Student: The target is the flagellar basal body rod protein FlgB from Pseudomonadota: MSLEDSLFGVHGKALALRSQRLSLLASNIANASTPNYKARDIDFEAALKTATEEGASAGTAAQGAMGYRIPLQPSVDGNTVELSTEQTLFAENAVKYRTTLSFLEGRINTLNRALRGE

The starting design is a 72-residue minibinder: DRRRERLEEWAEELGAALEFLDELFRERREFFEENGLEGSPFADEVDDPLEHAIEKVKRVYAELVRLIEELR

Backbone model:
Amino acid sequence: MSLEDSLFGVHGKALALRSQRLSLLASNIANASTPNYKARDIDFEAALKTATEEGASAGTAAQGAMGYRIPLQPSVDGNTVELSTEQTLFAENAVKYRTTLSFLEGRINTLNRALRGE
Amino acid sequence: DRRRERLEEWAEELGAALEFLDELFRERREFFEENGLEGSPFADEVDDPLEHAIEKVKRVYAELVRLIEELR
Repeated sequence: MSLEDSLFGVHGKALALRSQRLSLLASNIANASTPNYKARDIDFEAALKTATEEGASAGTAAQGAMGYRIPLQPSVDGNTVELSTEQTLFAENAVKYRTTLSFLEGRINTLNRALRGE
Repeated sequence: DRRRERLEEWAEELGAALEFLDELFRERREFFEENGLEGSPFADEVDDPLEHAIEKVKRVYAELVRLIEELR
């Protein structure tokens, strides 16, 4: 019953997960020079699968799919951020976030057109 | 009165959608504030498109409510 499948369906869950991931990636980027900072990320595909197949909330699904980035090389200050990686992931997911949002806006536009066509 | 019932169903759906988007917006702003990212270009990439979508939903919702009241 508590599915987010009314107007937005799976796209609403995807939007929430994309926004959570982007927020985390932004934090990683902001802390690229912070000693002992450990970069984290969300496995979007796993989180979306959990949210859609198990009916979990986006927040719960994101938490269950969160993990630490495995560094490619050791760092003296204990920071695991690879800035170019985090920036690339942010940019890629920002595109997908905006695409998901555009789809939802399209659903709203269709409803608005039906209201005016009556 | 099937028209009014259909409009009321749409209003429930739009109202729920608006609550979802508002909550998401609030959660993202809180995260950015707590992490010192308020006003950053990265926070804007998340918040600006969402705010525009919220405004669109609000406009359509207001029109729907107006139409329902006209059918009274």

Where do they meet?

Tutor: The binder lays two helices and their connecting loop across a largely helical site, formed by target residues between Leu3 and Ala30 and between Gln87 and Glu118. Every structure and outcome here comes from computational prediction rather than measurement.

Student: What happens in the first trial, with Arg3Ala and Leu21Arg in the binder's first helix?

Tutor: The pair is predicted to be very damaging. Binder Arg3 only grazes target Glu118, while binder Leu21 rests against target Phe8. The variant cannot be placed reliably, so its contacts are unknown. A charge in that hydrophobic patch is a plausible cause, but the swaps are not tested separately.

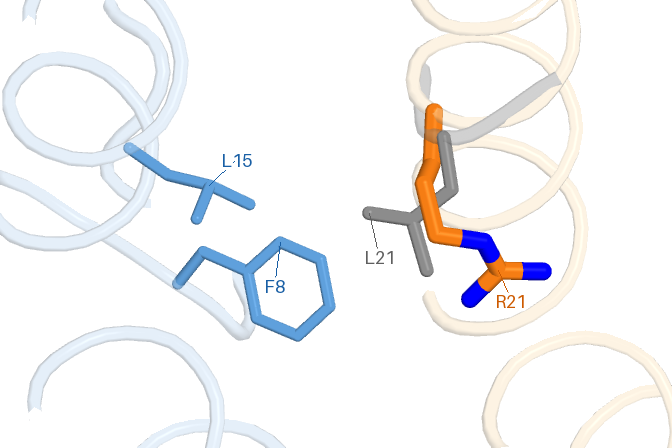
Leu21Arg near target Phe8 and Leu15, with the variant overlaid on the earlier design's pose, the old side chain gray, the new one orange and target residues blue. Throughout, dashed lines are the polar contacts of just the one model drawn; the description keeps to bonds found in a majority of the models.

Student: What about Phe32Ile, later in that helix?

Tutor: Predicted affinity falls sharply. The phenylalanine lies against target Ser23, whereas isoleucine finds no lasting contact, and nearby binder residues lose touch with target Ala16, Gln20 and Ser27. The ring may help seat this whole stretch.

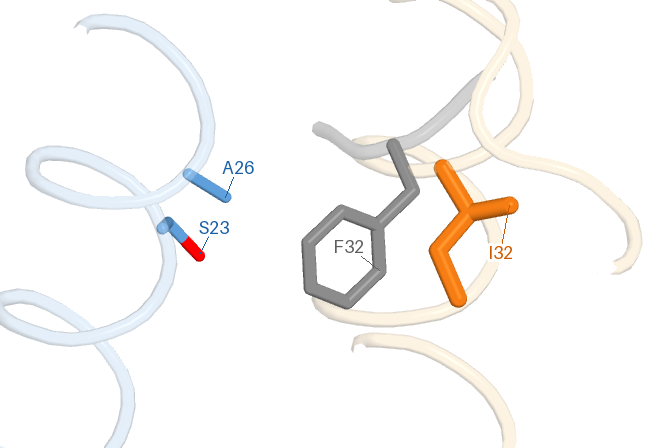
Phe32Ile with target Ser23 and Ala26.

Student: And Leu37Lys in the binder's loop, with Leu67Val in its second helix?

Tutor: That trial comes out far behind in the prediction. Binder Leu37 covers target Ala26 and Ser27, while lysine settles on nothing, and contacts with target Ser19, Gln20 and Ile29 also disappear. Binder Val67 still reaches target Leu115, so the loop swap is the likelier cause, though it is not isolated.

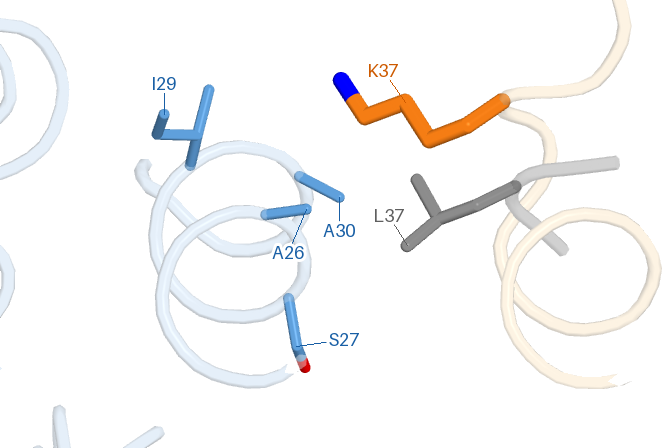
Leu37Lys with target Ala26, Ser27, Ile29 and Ala30.

Student: How do Val46Phe and Leu64Phe fare, both in the second helix?

Tutor: They are predicted to impair binding. Binder Phe46 keeps the valine's contacts with target Leu22 and Tyr97 and adds Ser19. Binder Phe64 touches target Leu111 as well as Leu115. However, binder Trp10 loses target Ala114 and Leu115, and the loop loses target Ser27. The larger rings may gain contacts by displacing other side chains.

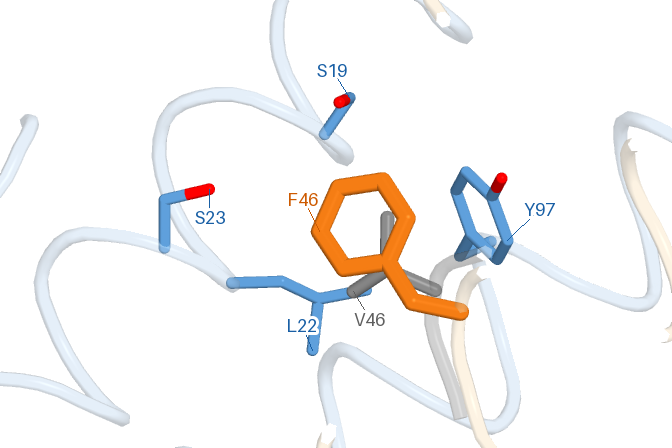
Val46Phe with target Ser19, Leu22, Ser23 and Tyr97.

Student: What does Arg28Tyr do in the first helix?

Tutor: Predicted affinity drops steeply. The arginine runs along target Ser19 and Gln20, but with tyrosine no trustworthy arrangement emerges. Perhaps a rigid ring cannot fit where a flexible polar chain does.

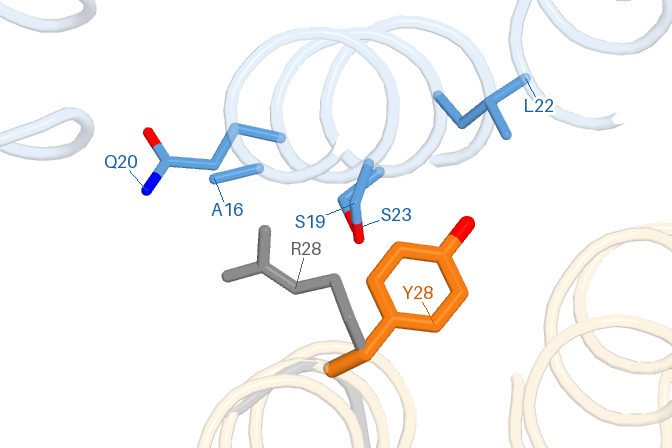
Arg28Tyr with target Ala16, Ser19, Gln20, Leu22 and Ser23.

Student: And Glu13Ile, earlier in that helix?

Tutor: It is predicted to be advantageous, and this variant replaces the starting design as the baseline. Glutamate hydrogen-bonds to target Ser6, whereas isoleucine nestles against both Leu3 and Ser6 of the target. Binder Ala16 also gains target Leu3, although binder Trp10 loses target Ala114. Nonpolar packing here seems worth more than the hydrogen bond.

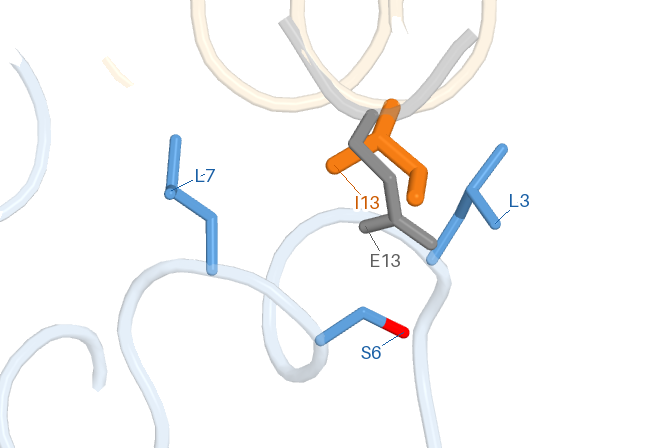
Glu13Ile with target Leu3, Ser6 and Leu7.

Student: On that baseline, what about Glu45Val in the second helix?

Tutor: It is predicted to be tolerated, with no clear gain, so it is not kept. Glutamate touches target Phe90 and, in this baseline, forms a salt bridge with target Arg98. Valine retains only the contact with the ring, suggesting that the salt bridge adds little overall.

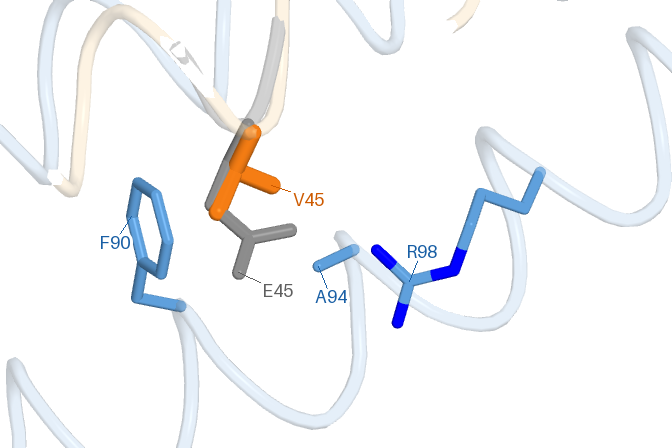
Glu45Val with target Phe90, Ala94 and Arg98.

Student: What follows from Arg6Tyr in the first helix with Phe42Asp in the second?

Tutor: Together they are predicted to impair binding severely. Binder Arg6 forms a salt bridge with target Glu118, while tyrosine has no stable partner. Binder Phe42 fits against target Ala26, Ile29 and Phe90, and aspartate keeps only Phe90. Binder Arg28 gains hydrogen bonds to target Ser19, but contacts with target Ala16, Gln20 and Ser27 vanish. A carboxylate probably suits the hydrophobic patch poorly, though either swap could contribute.

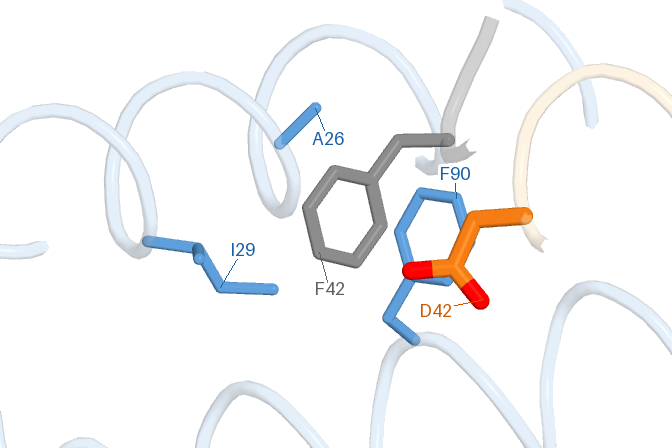
Phe42Asp with target Ala26, Ile29 and Phe90.

Student: How about Phe31Tyr, late in the first helix?

Tutor: Predicted affinity is about the same, and the baseline stands. Phenylalanine leans on target Ser23 and Ser27. Tyrosine keeps the former contact and hydrogen-bonds to the latter serine, apparently an even exchange.

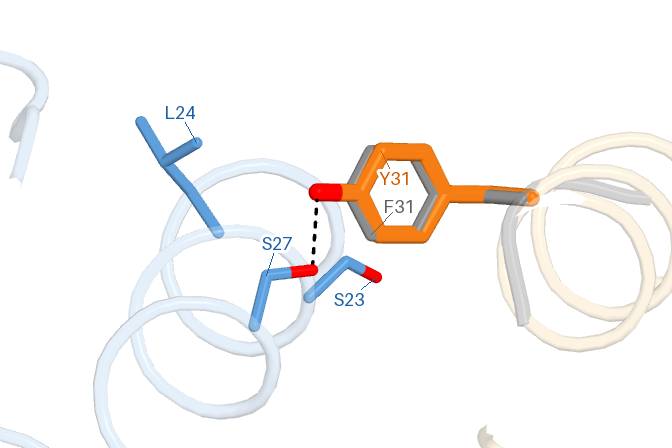
Phe31Tyr with target Ser23, Leu24 and Ser27.

Student: And Leu21Ile, in the middle of that helix?

Tutor: It comes out far behind in the prediction. Leucine sits against target Phe8, and the isoleucine variant has no dependable placement, so its contacts cannot explain the loss. Since the two side chains match in size and are both hydrophobic, shape probably matters here.

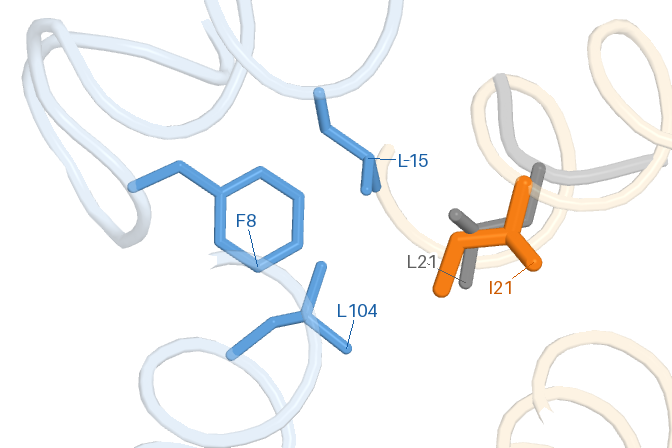
Leu21Ile with target Phe8, Leu15 and Leu104.

Student: What about Leu7Lys with Arg28Gln, both in the binder's first helix?

Tutor: The pair comes out level in the prediction and is not carried forward. Binder Leu7 just brushes target Leu115, whereas lysine forms a salt bridge with target Glu118. Binder Gln28 stays against target Ser19 and hydrogen-bonds to it and to target Tyr97, giving up the arginine's contact with target Gln20 and hydrogen bond to Ser23. These gains and losses may cancel.

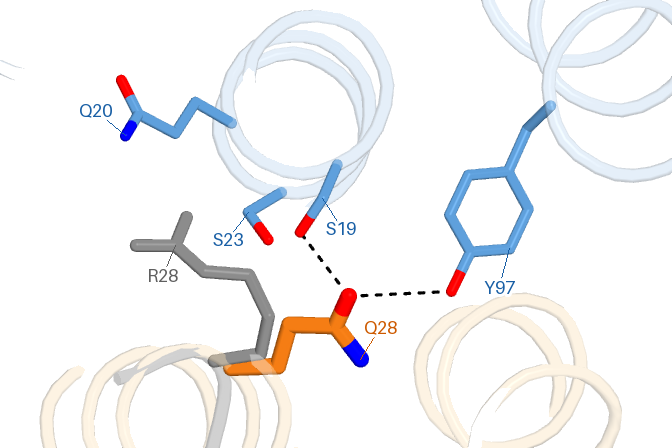
Arg28Gln with target Ser19, Gln20, Ser23 and Tyr97.

Student: What does Leu24Tyr do in the same binder helix?

Tutor: It is predicted to be highly damaging. The leucine lies against target Leu15 and Ala16, and with tyrosine the binder's position becomes uncertain. The space may be too tight for a long ring with a polar tip.

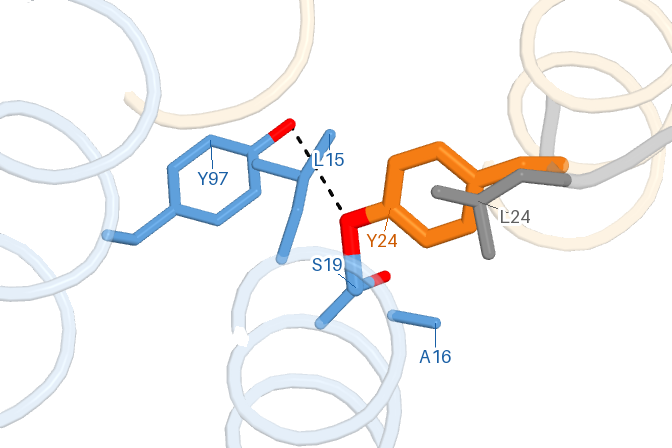
Binder Leu24Tyr with target Leu15, Ala16, Ser19 and Tyr97.

Student: And Phe31Trp?

Tutor: That swap is predicted to be tolerated, leaving the baseline unchanged. Tryptophan keeps the phenylalanine's contact with target Ser23 but loses Ser27. This position appears to have room for different aromatic rings.

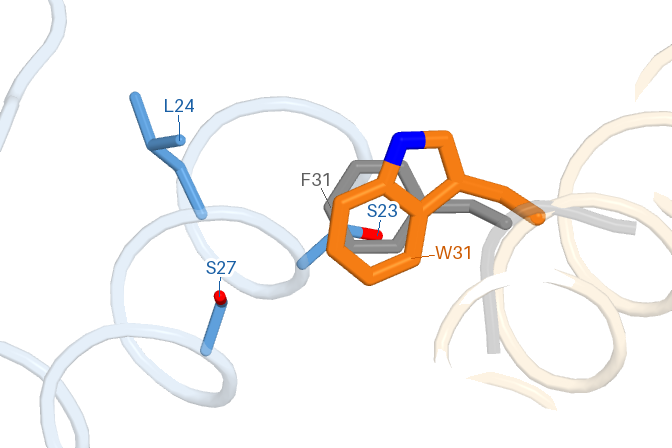
Phe31Trp with target Ser23, Leu24 and Ser27.

Student: How does Lys56Val fare in the second helix?

Tutor: Predicted affinity falls. Both side chains touch target Glu105 and Ile108, but only lysine hydrogen-bonds to target Asn109. Farther away, binder Ile13 shifts from target Ser6 to target Leu7. The lysine's reach, and its positive charge near a glutamate, may both help.

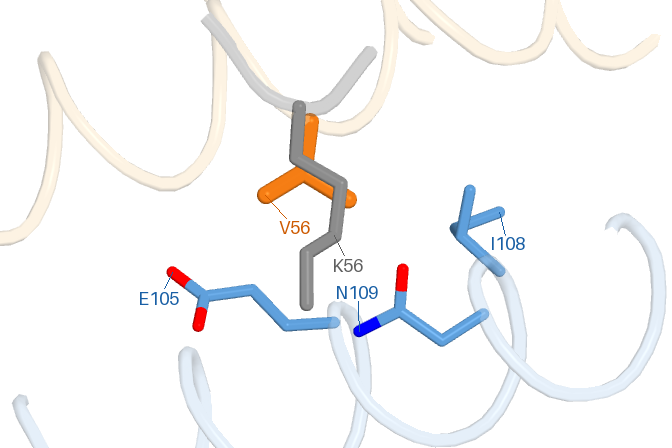
Lys56Val with target Glu105, Ile108 and Asn109.

Student: What about Leu24Asp and Glu45Ser, one in each binder helix?

Tutor: Predicted affinity falls a long way. Aspartate trades the leucine's packing against target Leu15 and Ala16 for hydrogen bonds to target Ser19 and Tyr97. Serine loses target Phe90 and has a backbone hydrogen bond to target Arg98 in place of the salt bridge. Binder Phe20 also leaves target Glu4, Phe8 and Gly12 for Ala16. Lost hydrophobic packing likely outweighs the new bonds, though each swap's share is unknown.

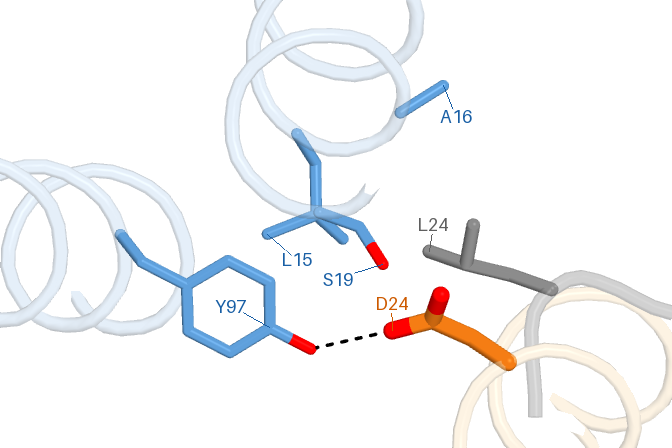
Binder Leu24Asp with target Leu15, Ala16, Ser19 and Tyr97.

Student: And Leu24Ile with Phe42Tyr, again one in each helix?

Tutor: They are predicted to improve binding, and both join Glu13Ile in the baseline. Binder Ile24 keeps target Ala16 but loses Leu15. Binder Tyr42 preserves the ring's packing against target Ala26, Ile29 and Phe90 and adds a hydrogen bond to target Gln87. Gaining a bond without giving up that packing could explain the result, but neither swap is tested alone.

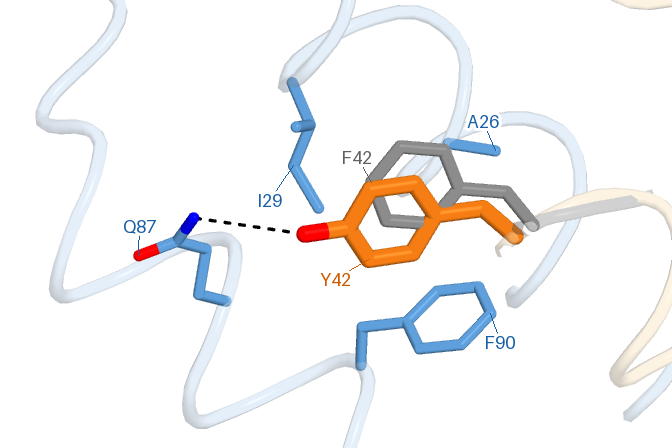
Phe42Tyr with target Ala26, Ile29, Gln87 and Phe90.

Student: What happens when Arg28Gln and Phe31Tyr are combined on this baseline?

Tutor: Predicted affinity hardly moves, and neither is kept. Glutamine again exchanges the arginine's contacts with target Gln20 and Ser23 for hydrogen bonds to target Ser19 and Tyr97. Tyrosine rests on target Ser23 and Ser27 as phenylalanine does, and binder Val46 picks up target Phe90.

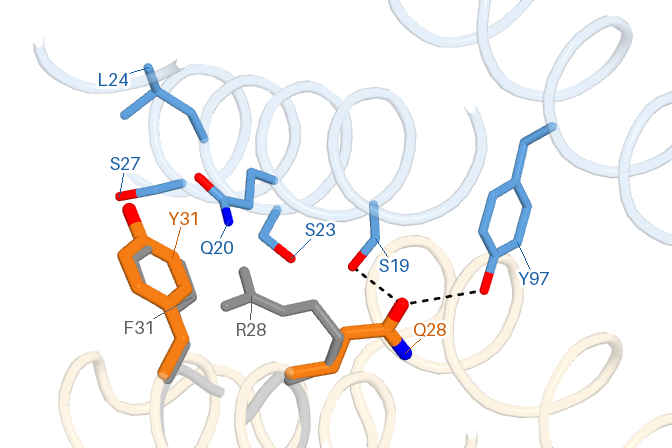
Arg28Gln and Phe31Tyr with target Ser19, Gln20, Ser23, Leu24, Ser27 and Tyr97.

Student: And Phe31Tyr alone on the same baseline?

Tutor: It is predicted to be neutral and is not adopted. Either ring lies against target Ser23 and Ser27, this time without a hydrogen bond from tyrosine. Set beside the previous trial, this suggests that Arg28Gln is roughly neutral too.

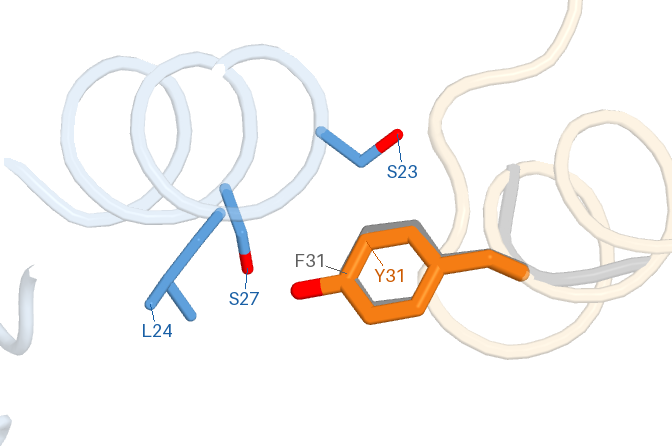
Phe31Tyr with target Ser23, Leu24 and Ser27.

Student: Which design is best overall?

Tutor: The one carrying Glu13Ile, Leu24Ile and Phe42Tyr comes out far ahead of the start in the prediction, with a confidently modelled interface. Its sequence is: DRRRERLEEWAEILGAALEFLDEIFRERREFFEENGLEGSPYADEVDDPLEHAIEKVKRVYAELVRLIEELR

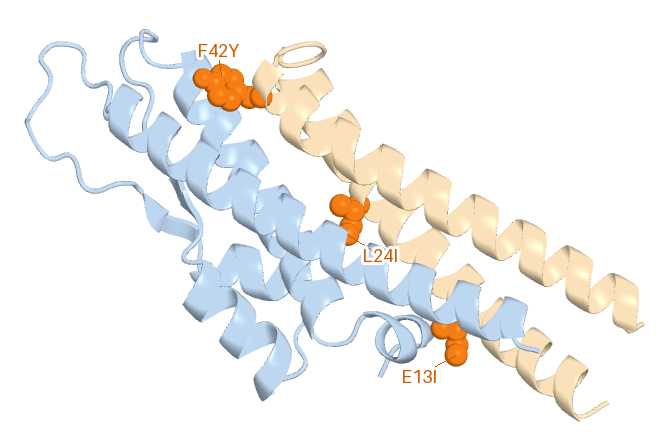
The whole final complex, with the target pale blue, the binder pale orange and the side chains that differ from the start as orange spheres.

Student: So what does this target want from a binder?

Tutor: The predictions favor a long, closely fitted hydrophobic face. On the binder's first helix, that means isoleucine at 13 near target Ser6, leucine specifically at 21 against target Phe8, leucine or isoleucine at 24 against target Ala16, and phenylalanine at 32 against target Ser23. Binder position 28 suits a flexible polar chain, arginine or glutamine, while 31 accepts phenylalanine, tyrosine or tryptophan.

In the rest of the binder, they favor lysine at 56 beside target Glu105 and allow glutamate or valine at 45. Paired swaps also point to leucine at 37 over target Ala26, and to an aromatic ring at 42 against target Ala26, Ile29 and Phe90, where tyrosine can also reach target Gln87.

They argue against tyrosine at binder positions 24 and 28, isoleucine at 21 and 32, and valine at 56. Less certainly, because those swaps come in pairs, they disfavor charges at 21, 24, 37 and 42 and bulky rings at 46 and 64. New hydrogen bonds are not expected to make up for losing a hydrophobic patch.